Target, methylthioribose kinase from Metalysinibacillus jejuensis (possibly a single domain of it): MIQQFIELGQGYGDVYELIALVDTNKHRFHQAFIFTAKTDDGKPVASLAVAFKPVGESKFMPIYLCREGIPYDEEKLAQRIVVFTEAIQAIERNPVTVELKHSSVFKELALYYQHVVGILRMNNYLPNL

Starting design, a 71-residue minibinder: NKELIRRIFFFLNGKSYITEVYEVKKGTYLLELKDAYDDKIIFKEEFSKDDDEDLEDIIDKFLDKVFEELQ

The binder's first strand pairs with the target strand that carries Phe5 and Glu7. Its side chains reach target Ile2, Gln4, Ile6 and Glu17, as well as a helix bearing Leu109, Ala110, Tyr113 and Gln114. The binder's helix lies against target Leu21, Lys59, Phe60 and Tyr64. All structures and binding effects described here are inferred by computation, not observed.

## Round 1: F9E+F10M

In the binder's first strand, Phe9 hydrogen-bonds to target Phe5 through the backbone and rests against Leu109, Ala110 and Tyr113, while binder Phe10 covers target Ile2, Gln4 and Phe60. With both swapped, predicted affinity is far lower, and no reliable pose emerges. Losing two rings and placing a charge against a largely nonpolar surface probably both cost something, but their effects cannot be separated.

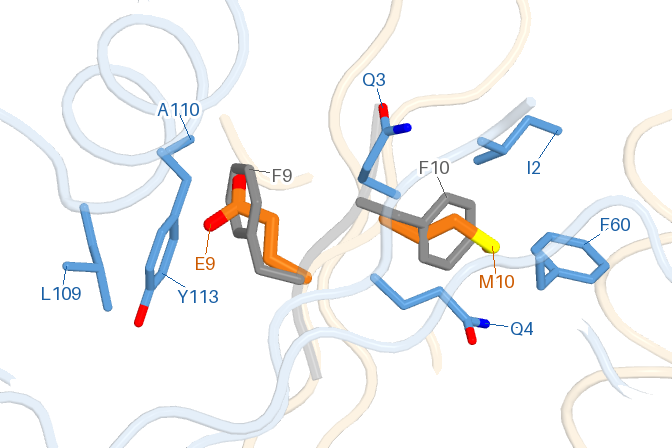
F9E+F10M, with old side chains in gray, new ones in orange and target residues, including Ile2, Phe60, Leu109 and Tyr113, in blue. Throughout, dashed lines are the polar contacts of just the one model drawn; a bond that most other predictions lack is treated as absent in the text.

## Round 2: R7A

Binder Arg7 meets target Glu7 through a backbone hydrogen bond, packing and a salt bridge, though it also lies near the like-charged target Arg67. The alanine variant is a poorer predicted binder, and its placement is uncertain. Alanine retains the backbone groups, so the loss suggests that the long, charged side chain helps hold the strands together.

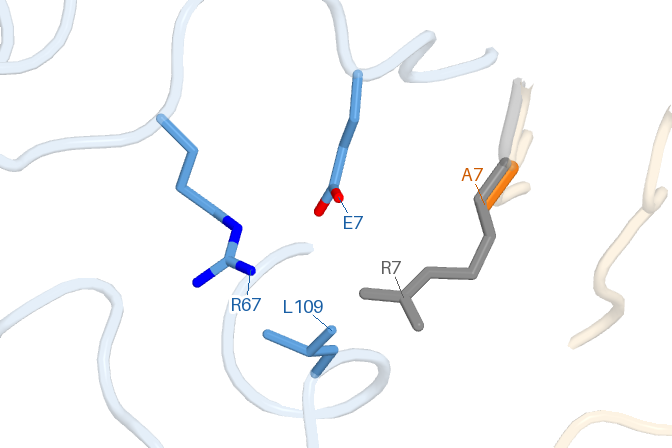
R7A beside target Glu7, Arg67 and Leu109.

## Round 3: I8D

Binder Ile8, in the same strand, leans on target Ile6. Swapping it for aspartate ranks lower. Asp8 still touches Ile6 and hydrogen-bonds to target Gln4, and binder Arg6 picks up Ile6. However, Arg6 loses its salt bridge to target Glu17, binder Arg7 its backbone bond, and binder Phe11 its contact with target Tyr113. A carboxylate seems to fit poorly here, unsettling the strand around it.

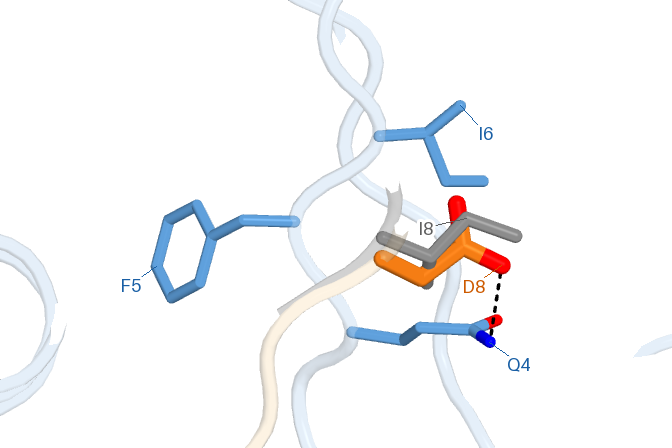
I8D with target Gln4, Phe5 and Ile6.

## Round 4: I8W

The same binder isoleucine, resting on target Ile6, now becomes tryptophan. The design underperforms badly in silico and cannot be placed with confidence. Given the aspartate result, the position probably needs a compact nonpolar side chain, and isoleucine's branched shape also suits a strand.

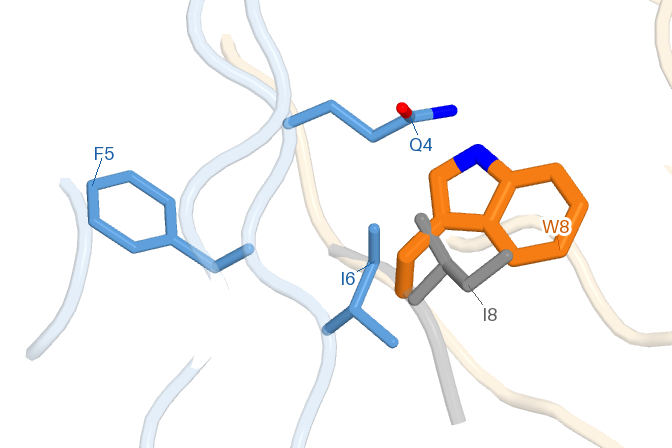
I8W next to target Gln4, Phe5 and Ile6.

## Round 5: D60N

Asp60, in the binder's helix, only grazes target Gln4 and Val55. With asparagine, predicted affinity is higher, and this design becomes the running best. Asn60 settles against Val55, and binder Arg6 gains contact with target Ile6. The amide keeps aspartate's size without its charge, which may make it cheaper to shield from water beside a valine.

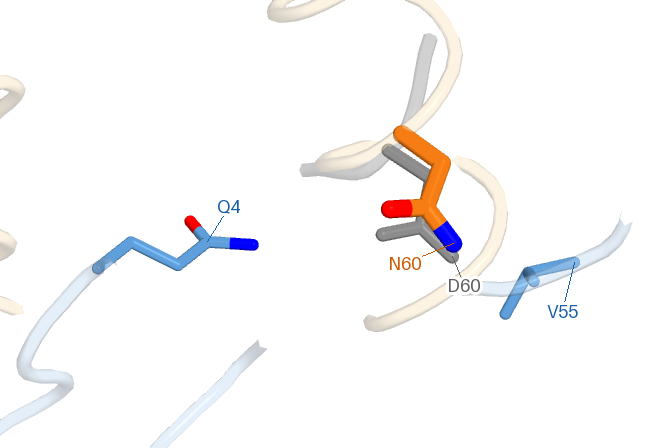
D60N near target Gln4 and Val55.

## Round 6: F9L

In the running best, binder Phe9 bonds to the backbone of target Phe5 and touches Glu7, Leu109 and Tyr113. Leucine is predicted to be very damaging. Leu9 keeps the backbone bond and Tyr113 and reaches Ala110, but lets go of Glu7 and Leu109; binder Arg6 also leaves target Leu8. A broad, flat ring apparently spans the gap between the target's strand and helix better than a branched chain does.

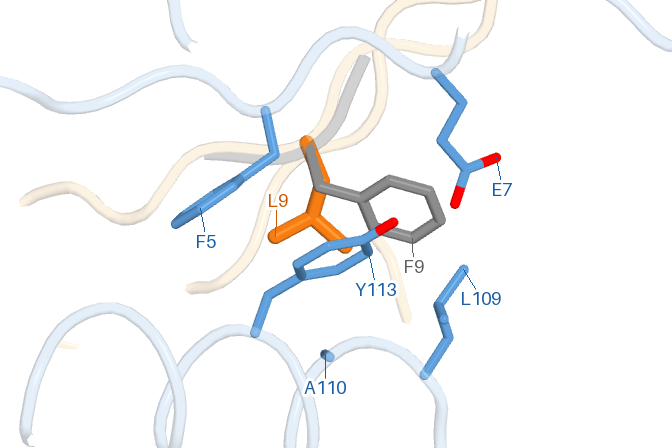
F9L among target Phe5, Glu7, Leu109, Ala110 and Tyr113.

## Round 7: R6W+N60M

Binder Arg6 lies along target Ile6 and Leu8 and forms a salt bridge with Glu17, while binder Asn60 touches target Val55. The double swap ranks far lower and yields no dependable pose. Tryptophan cannot make the salt bridge, and methionine is longer and greasier than asparagine. Either or both could be responsible.

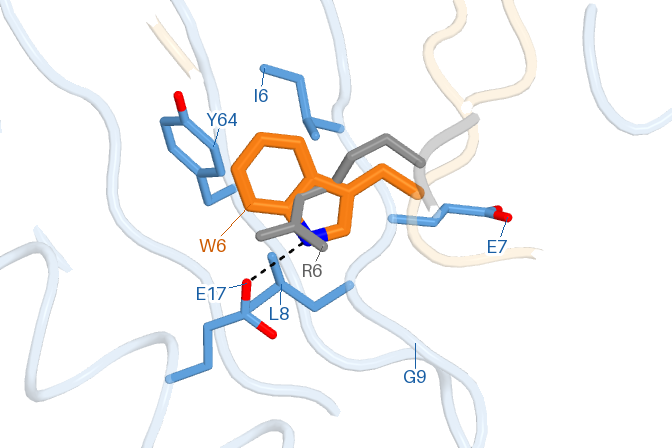
R6W with target Ile6, Leu8, Glu17 and Tyr64.

## Round 8: F10V

The ring of binder Phe10 sits on target Ile2, Gln4 and Phe60. Valine makes a poorer predicted binder. Of those partners it keeps only Gln4, and among smaller rearrangements binder Asn60 gains a hydrogen bond to that glutamine. Valine favors strands but is probably too short to cover the hydrophobic patch of Ile2 and Phe60.

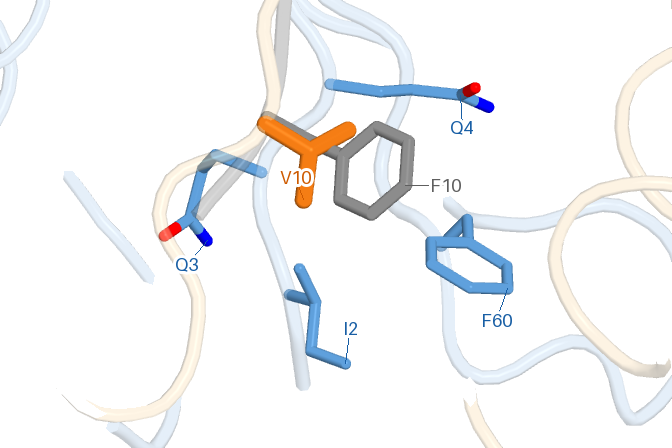
F10V facing target Ile2, Gln4 and Phe60.

## Round 9: R7E

This swap reverses the charge of binder Arg7, which holds target Glu7 by a backbone bond and a salt bridge. Predicted affinity is much lower. The backbone bond survives, but the two glutamates now lie close together and the binder shifts on the target. Repulsion likely adds to the cost of losing arginine already seen with alanine.

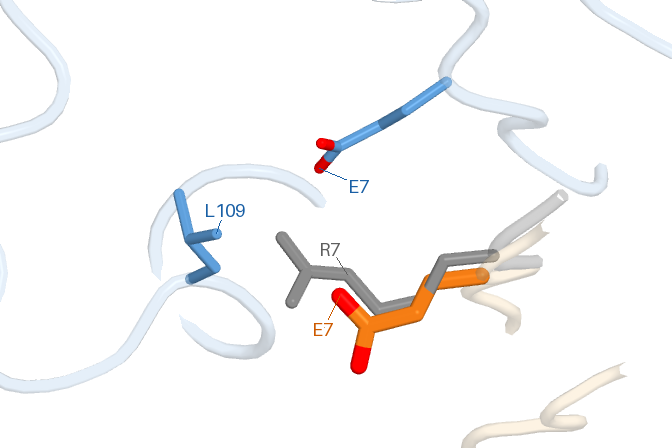
R7E alongside target Glu7 and Leu109.

## Round 10: N60E

Binder Asn60, resting against target Val55, is swapped for glutamate. The result underperforms the running best by a wide margin in silico. Glu60 still touches Val55, and binder Glu56 gains target Tyr64, while binder Arg6 loses target Ile6. These modest changes do not explain so large a drop, though it fits the idea that an acid is unwelcome here.

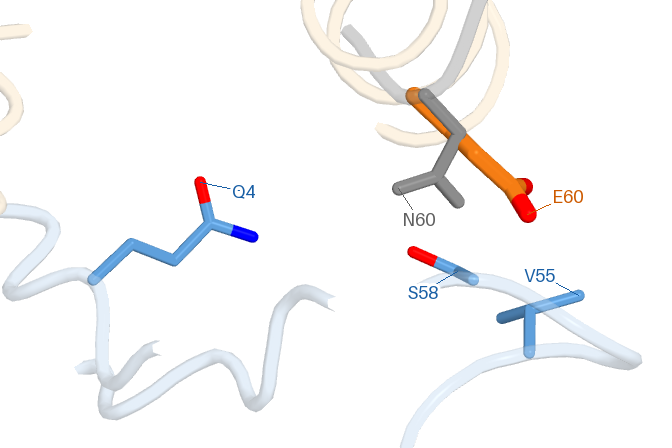
N60E with target Gln4, Val55 and Ser58.

## Round 11: F9H+F11W

Binder Phe9 pairs with target Phe5 and contacts Glu7, Leu109 and Tyr113; binder Phe11 lies on target Gln114. Changing both rings is predicted to be damaging. Every one of those contacts persists, and His9 even adds a hydrogen bond to Glu7, so the contacts offer no explanation. Histidine's polarity or tryptophan's bulk could be the cause.

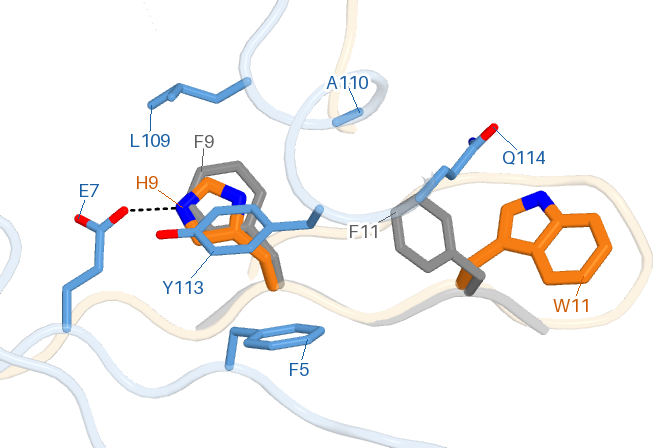
F9H+F11W against target Glu7, Leu109, Tyr113 and Gln114.

## Round 12: R6V

Here binder Arg6 changes alone, with its contacts to target Ile6, Leu8 and Glu17 at stake. The valine design is a far poorer predicted binder, with no trustworthy pose. Arginine probably does two jobs, laying its aliphatic stem on the nonpolar residues and presenting its charge to Glu17. Neither valine nor the earlier tryptophan can do both.

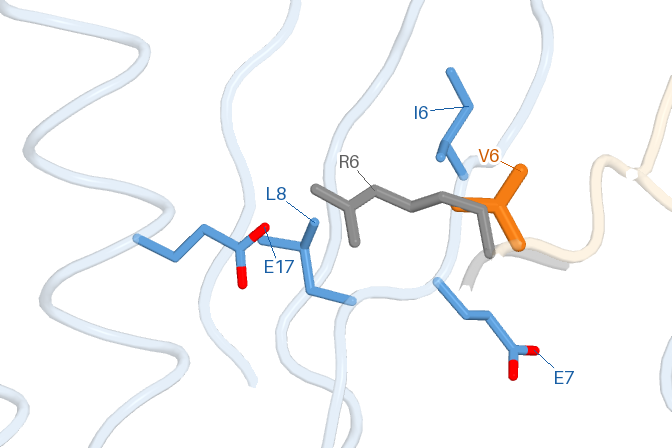
R6V near target Ile6, Leu8 and Glu17.

## Round 13: F67Y

Phe67, near the end of the binder's helix, nestles against target Ile2, Lys59 and Phe60. Tyrosine is predicted to be advantageous and joins Asn60 in the running best. It keeps the same partners, while binder Phe11 gains target Val117 and binder Tyr37 moves from target Glu108 to Ala110. The hydroxyl may suit the partly exposed rim of this patch, but no new hydrogen bond appears to account for the gain.

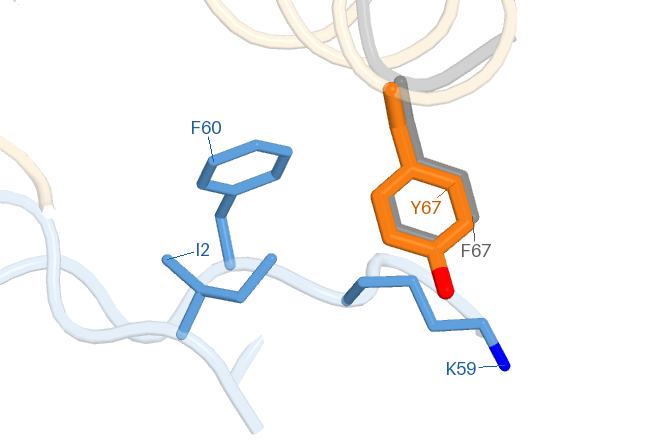
F67Y with target Ile2, Lys59 and Phe60.

## Round 14: N60K

In this running best, binder Asn60 only brushes target Gln4, Val55 and Ser58. A lysine there ranks lower, even though it packs against Val55 and binder Asp64 gains a hydrogen bond to Ser58. Binder Tyr37 also returns to target Glu108. Since asparagine beats both acids and this base, the spot seems to prefer a short, uncharged side chain, and reaching Val55 is evidently not enough.

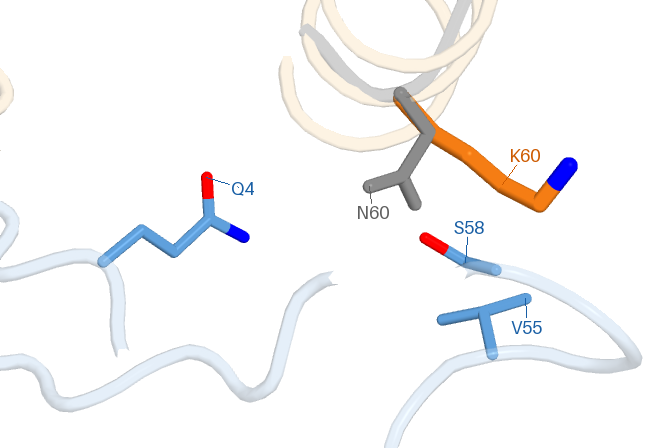
N60K beside target Gln4, Val55 and Ser58.

## Round 15: F9Y+L63S

Binder Phe9 keeps its backbone bond to target Phe5 and here touches Ala110 and Tyr113, while Leu63 in the binder's helix lies on target Phe60. The pair of swaps outperforms the running best in silico, and both are carried forward.

Tyr9 extends its contacts to target Glu7 and Leu109, and Ser63 hydrogen-bonds to target Gln4 while staying against Phe60. Binder Asn60 regains target Val55 and binder Asp64 bonds to target Ser58, although binder Phe11 loses target Tyr113 and Val117. Wider ring coverage and a polar partner for Gln4 are both plausible benefits, but neither swap is tested alone.

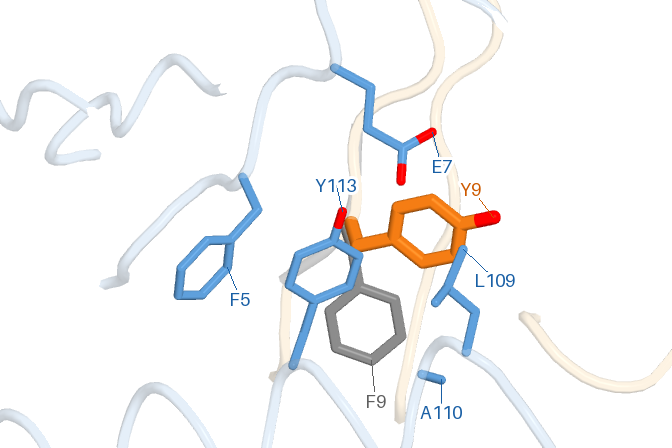
F9Y amid target Phe5, Glu7, Leu109, Ala110 and Tyr113.

## Round 16: R7L

By now, the only steady link from binder Arg7 to the target is its backbone bond with Glu7. With leucine, predicted affinity is far lower. Leu7 makes no lasting contact, and binder Arg6, Ser16 and Tyr67 lose target Leu8, Gln114 and Phe60, respectively. Arginine seems to matter even without a persistent salt bridge, perhaps through a looser attraction to Glu7 that helps align the strand.

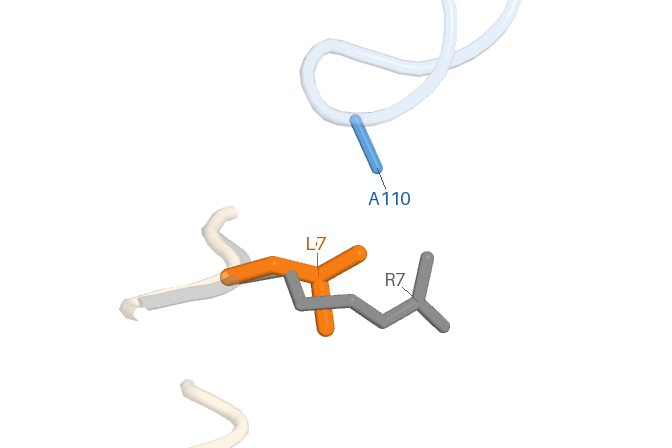
R7L near target Ala110, with the old binder superimposed on the new pose.

## Round 17: D64N

Asp64 in the binder's helix hydrogen-bonds to target Ser58. Asparagine is predicted to be tolerated, ranking about level, and the running best keeps its aspartate. Asn64 preserves the bond, which suggests that Ser58 is served equally well by a charged or a neutral partner.

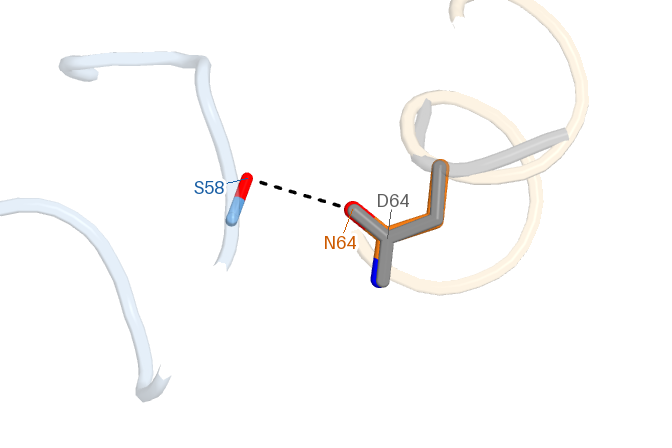
D64N and target Ser58.

## Round 18: I5T

Binder Ile5, early in the first strand, has only a glancing contact with target Glu7. Threonine leaves predicted affinity essentially unchanged and is not adopted. Thr5 has no regular target partner. The position appears peripheral, and threonine retains the branched shape that suits a strand.

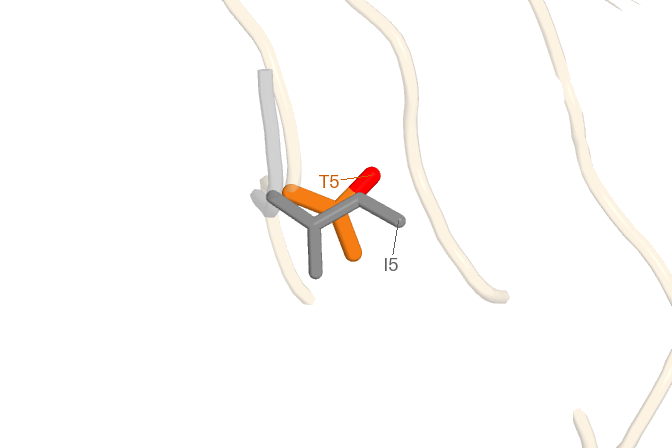
I5T, with no target residue near enough to be drawn.

## Round 19: Y37F

Tyr37, in a binder loop, touches target Glu108. The phenylalanine version ranks about the same, so tyrosine stays. Phe37 keeps Glu108 and adds target Ala110 and Leu111. The hydroxyl seems dispensable, and the extra packing brings no clear predicted benefit.

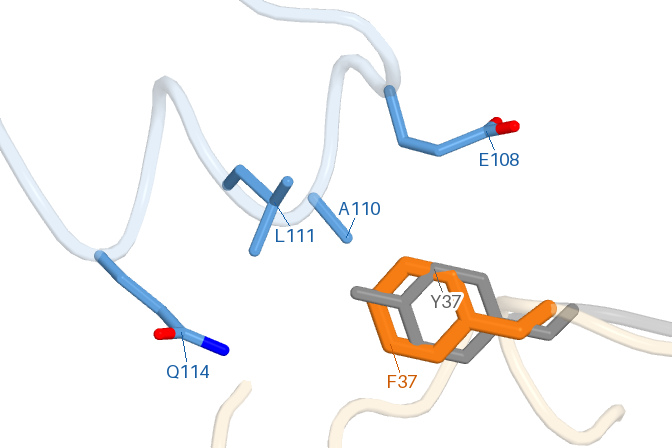
Y37F against target Glu108, Ala110, Leu111 and Gln114.

## The final design

The overall best is the design from round 15: NKELIRRIYFFLNGKSYITEVYEVKKGTYLLELKDAYDDKIIFKEEFSKDDDEDLEDIINKFSDKVYEELQ

It differs from the start by F9Y+D60N+L63S+F67Y. It is a far better predicted binder than the starting design, and its interface is modelled with confidence.

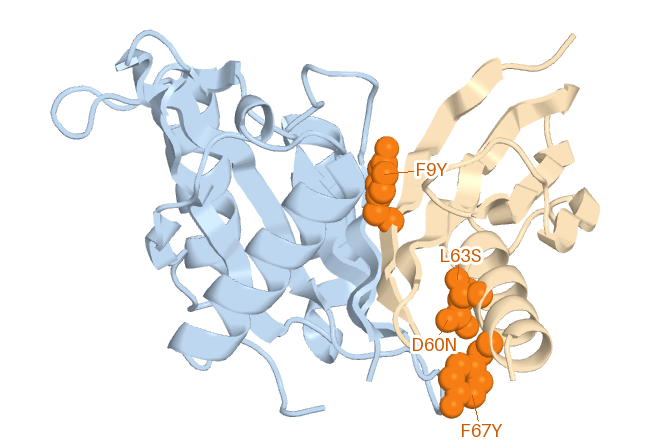
The whole final complex, with the target in pale blue, the binder in pale orange and the side chains that differ from the start as orange spheres.

## What this target wants

The predictions favor an interface carried by binder positions 6 to 10, with backbone bonds to target Phe5 and Glu7. They favor arginine at 6, crossing target Ile6 and Leu8 to reach Glu17, and arginine at 7, opposite target Glu7. Position 8 does best with a compact nonpolar residue against target Ile6. Position 9 suits phenylalanine or tyrosine against target Leu109, Ala110 and Tyr113, and position 10 suits a ring large enough to cover target Ile2 and Phe60.

Along the binder's helix, the predictions favor a short neutral amide at 60 beside target Val55, and tyrosine at 67 on target Ile2, Lys59 and Phe60. Serine at 63 offers target Gln4 a hydrogen bond, though its support comes only in combination with Tyr9. Binder positions 5, 37 and 64 each accept the conservative swap tried.

The changes to avoid, by these predictions, are replacing either arginine, putting an acid or a very bulky ring at 8, trading the rings at 9 or 10 for smaller aliphatic side chains, and placing a charge of either sign at 60.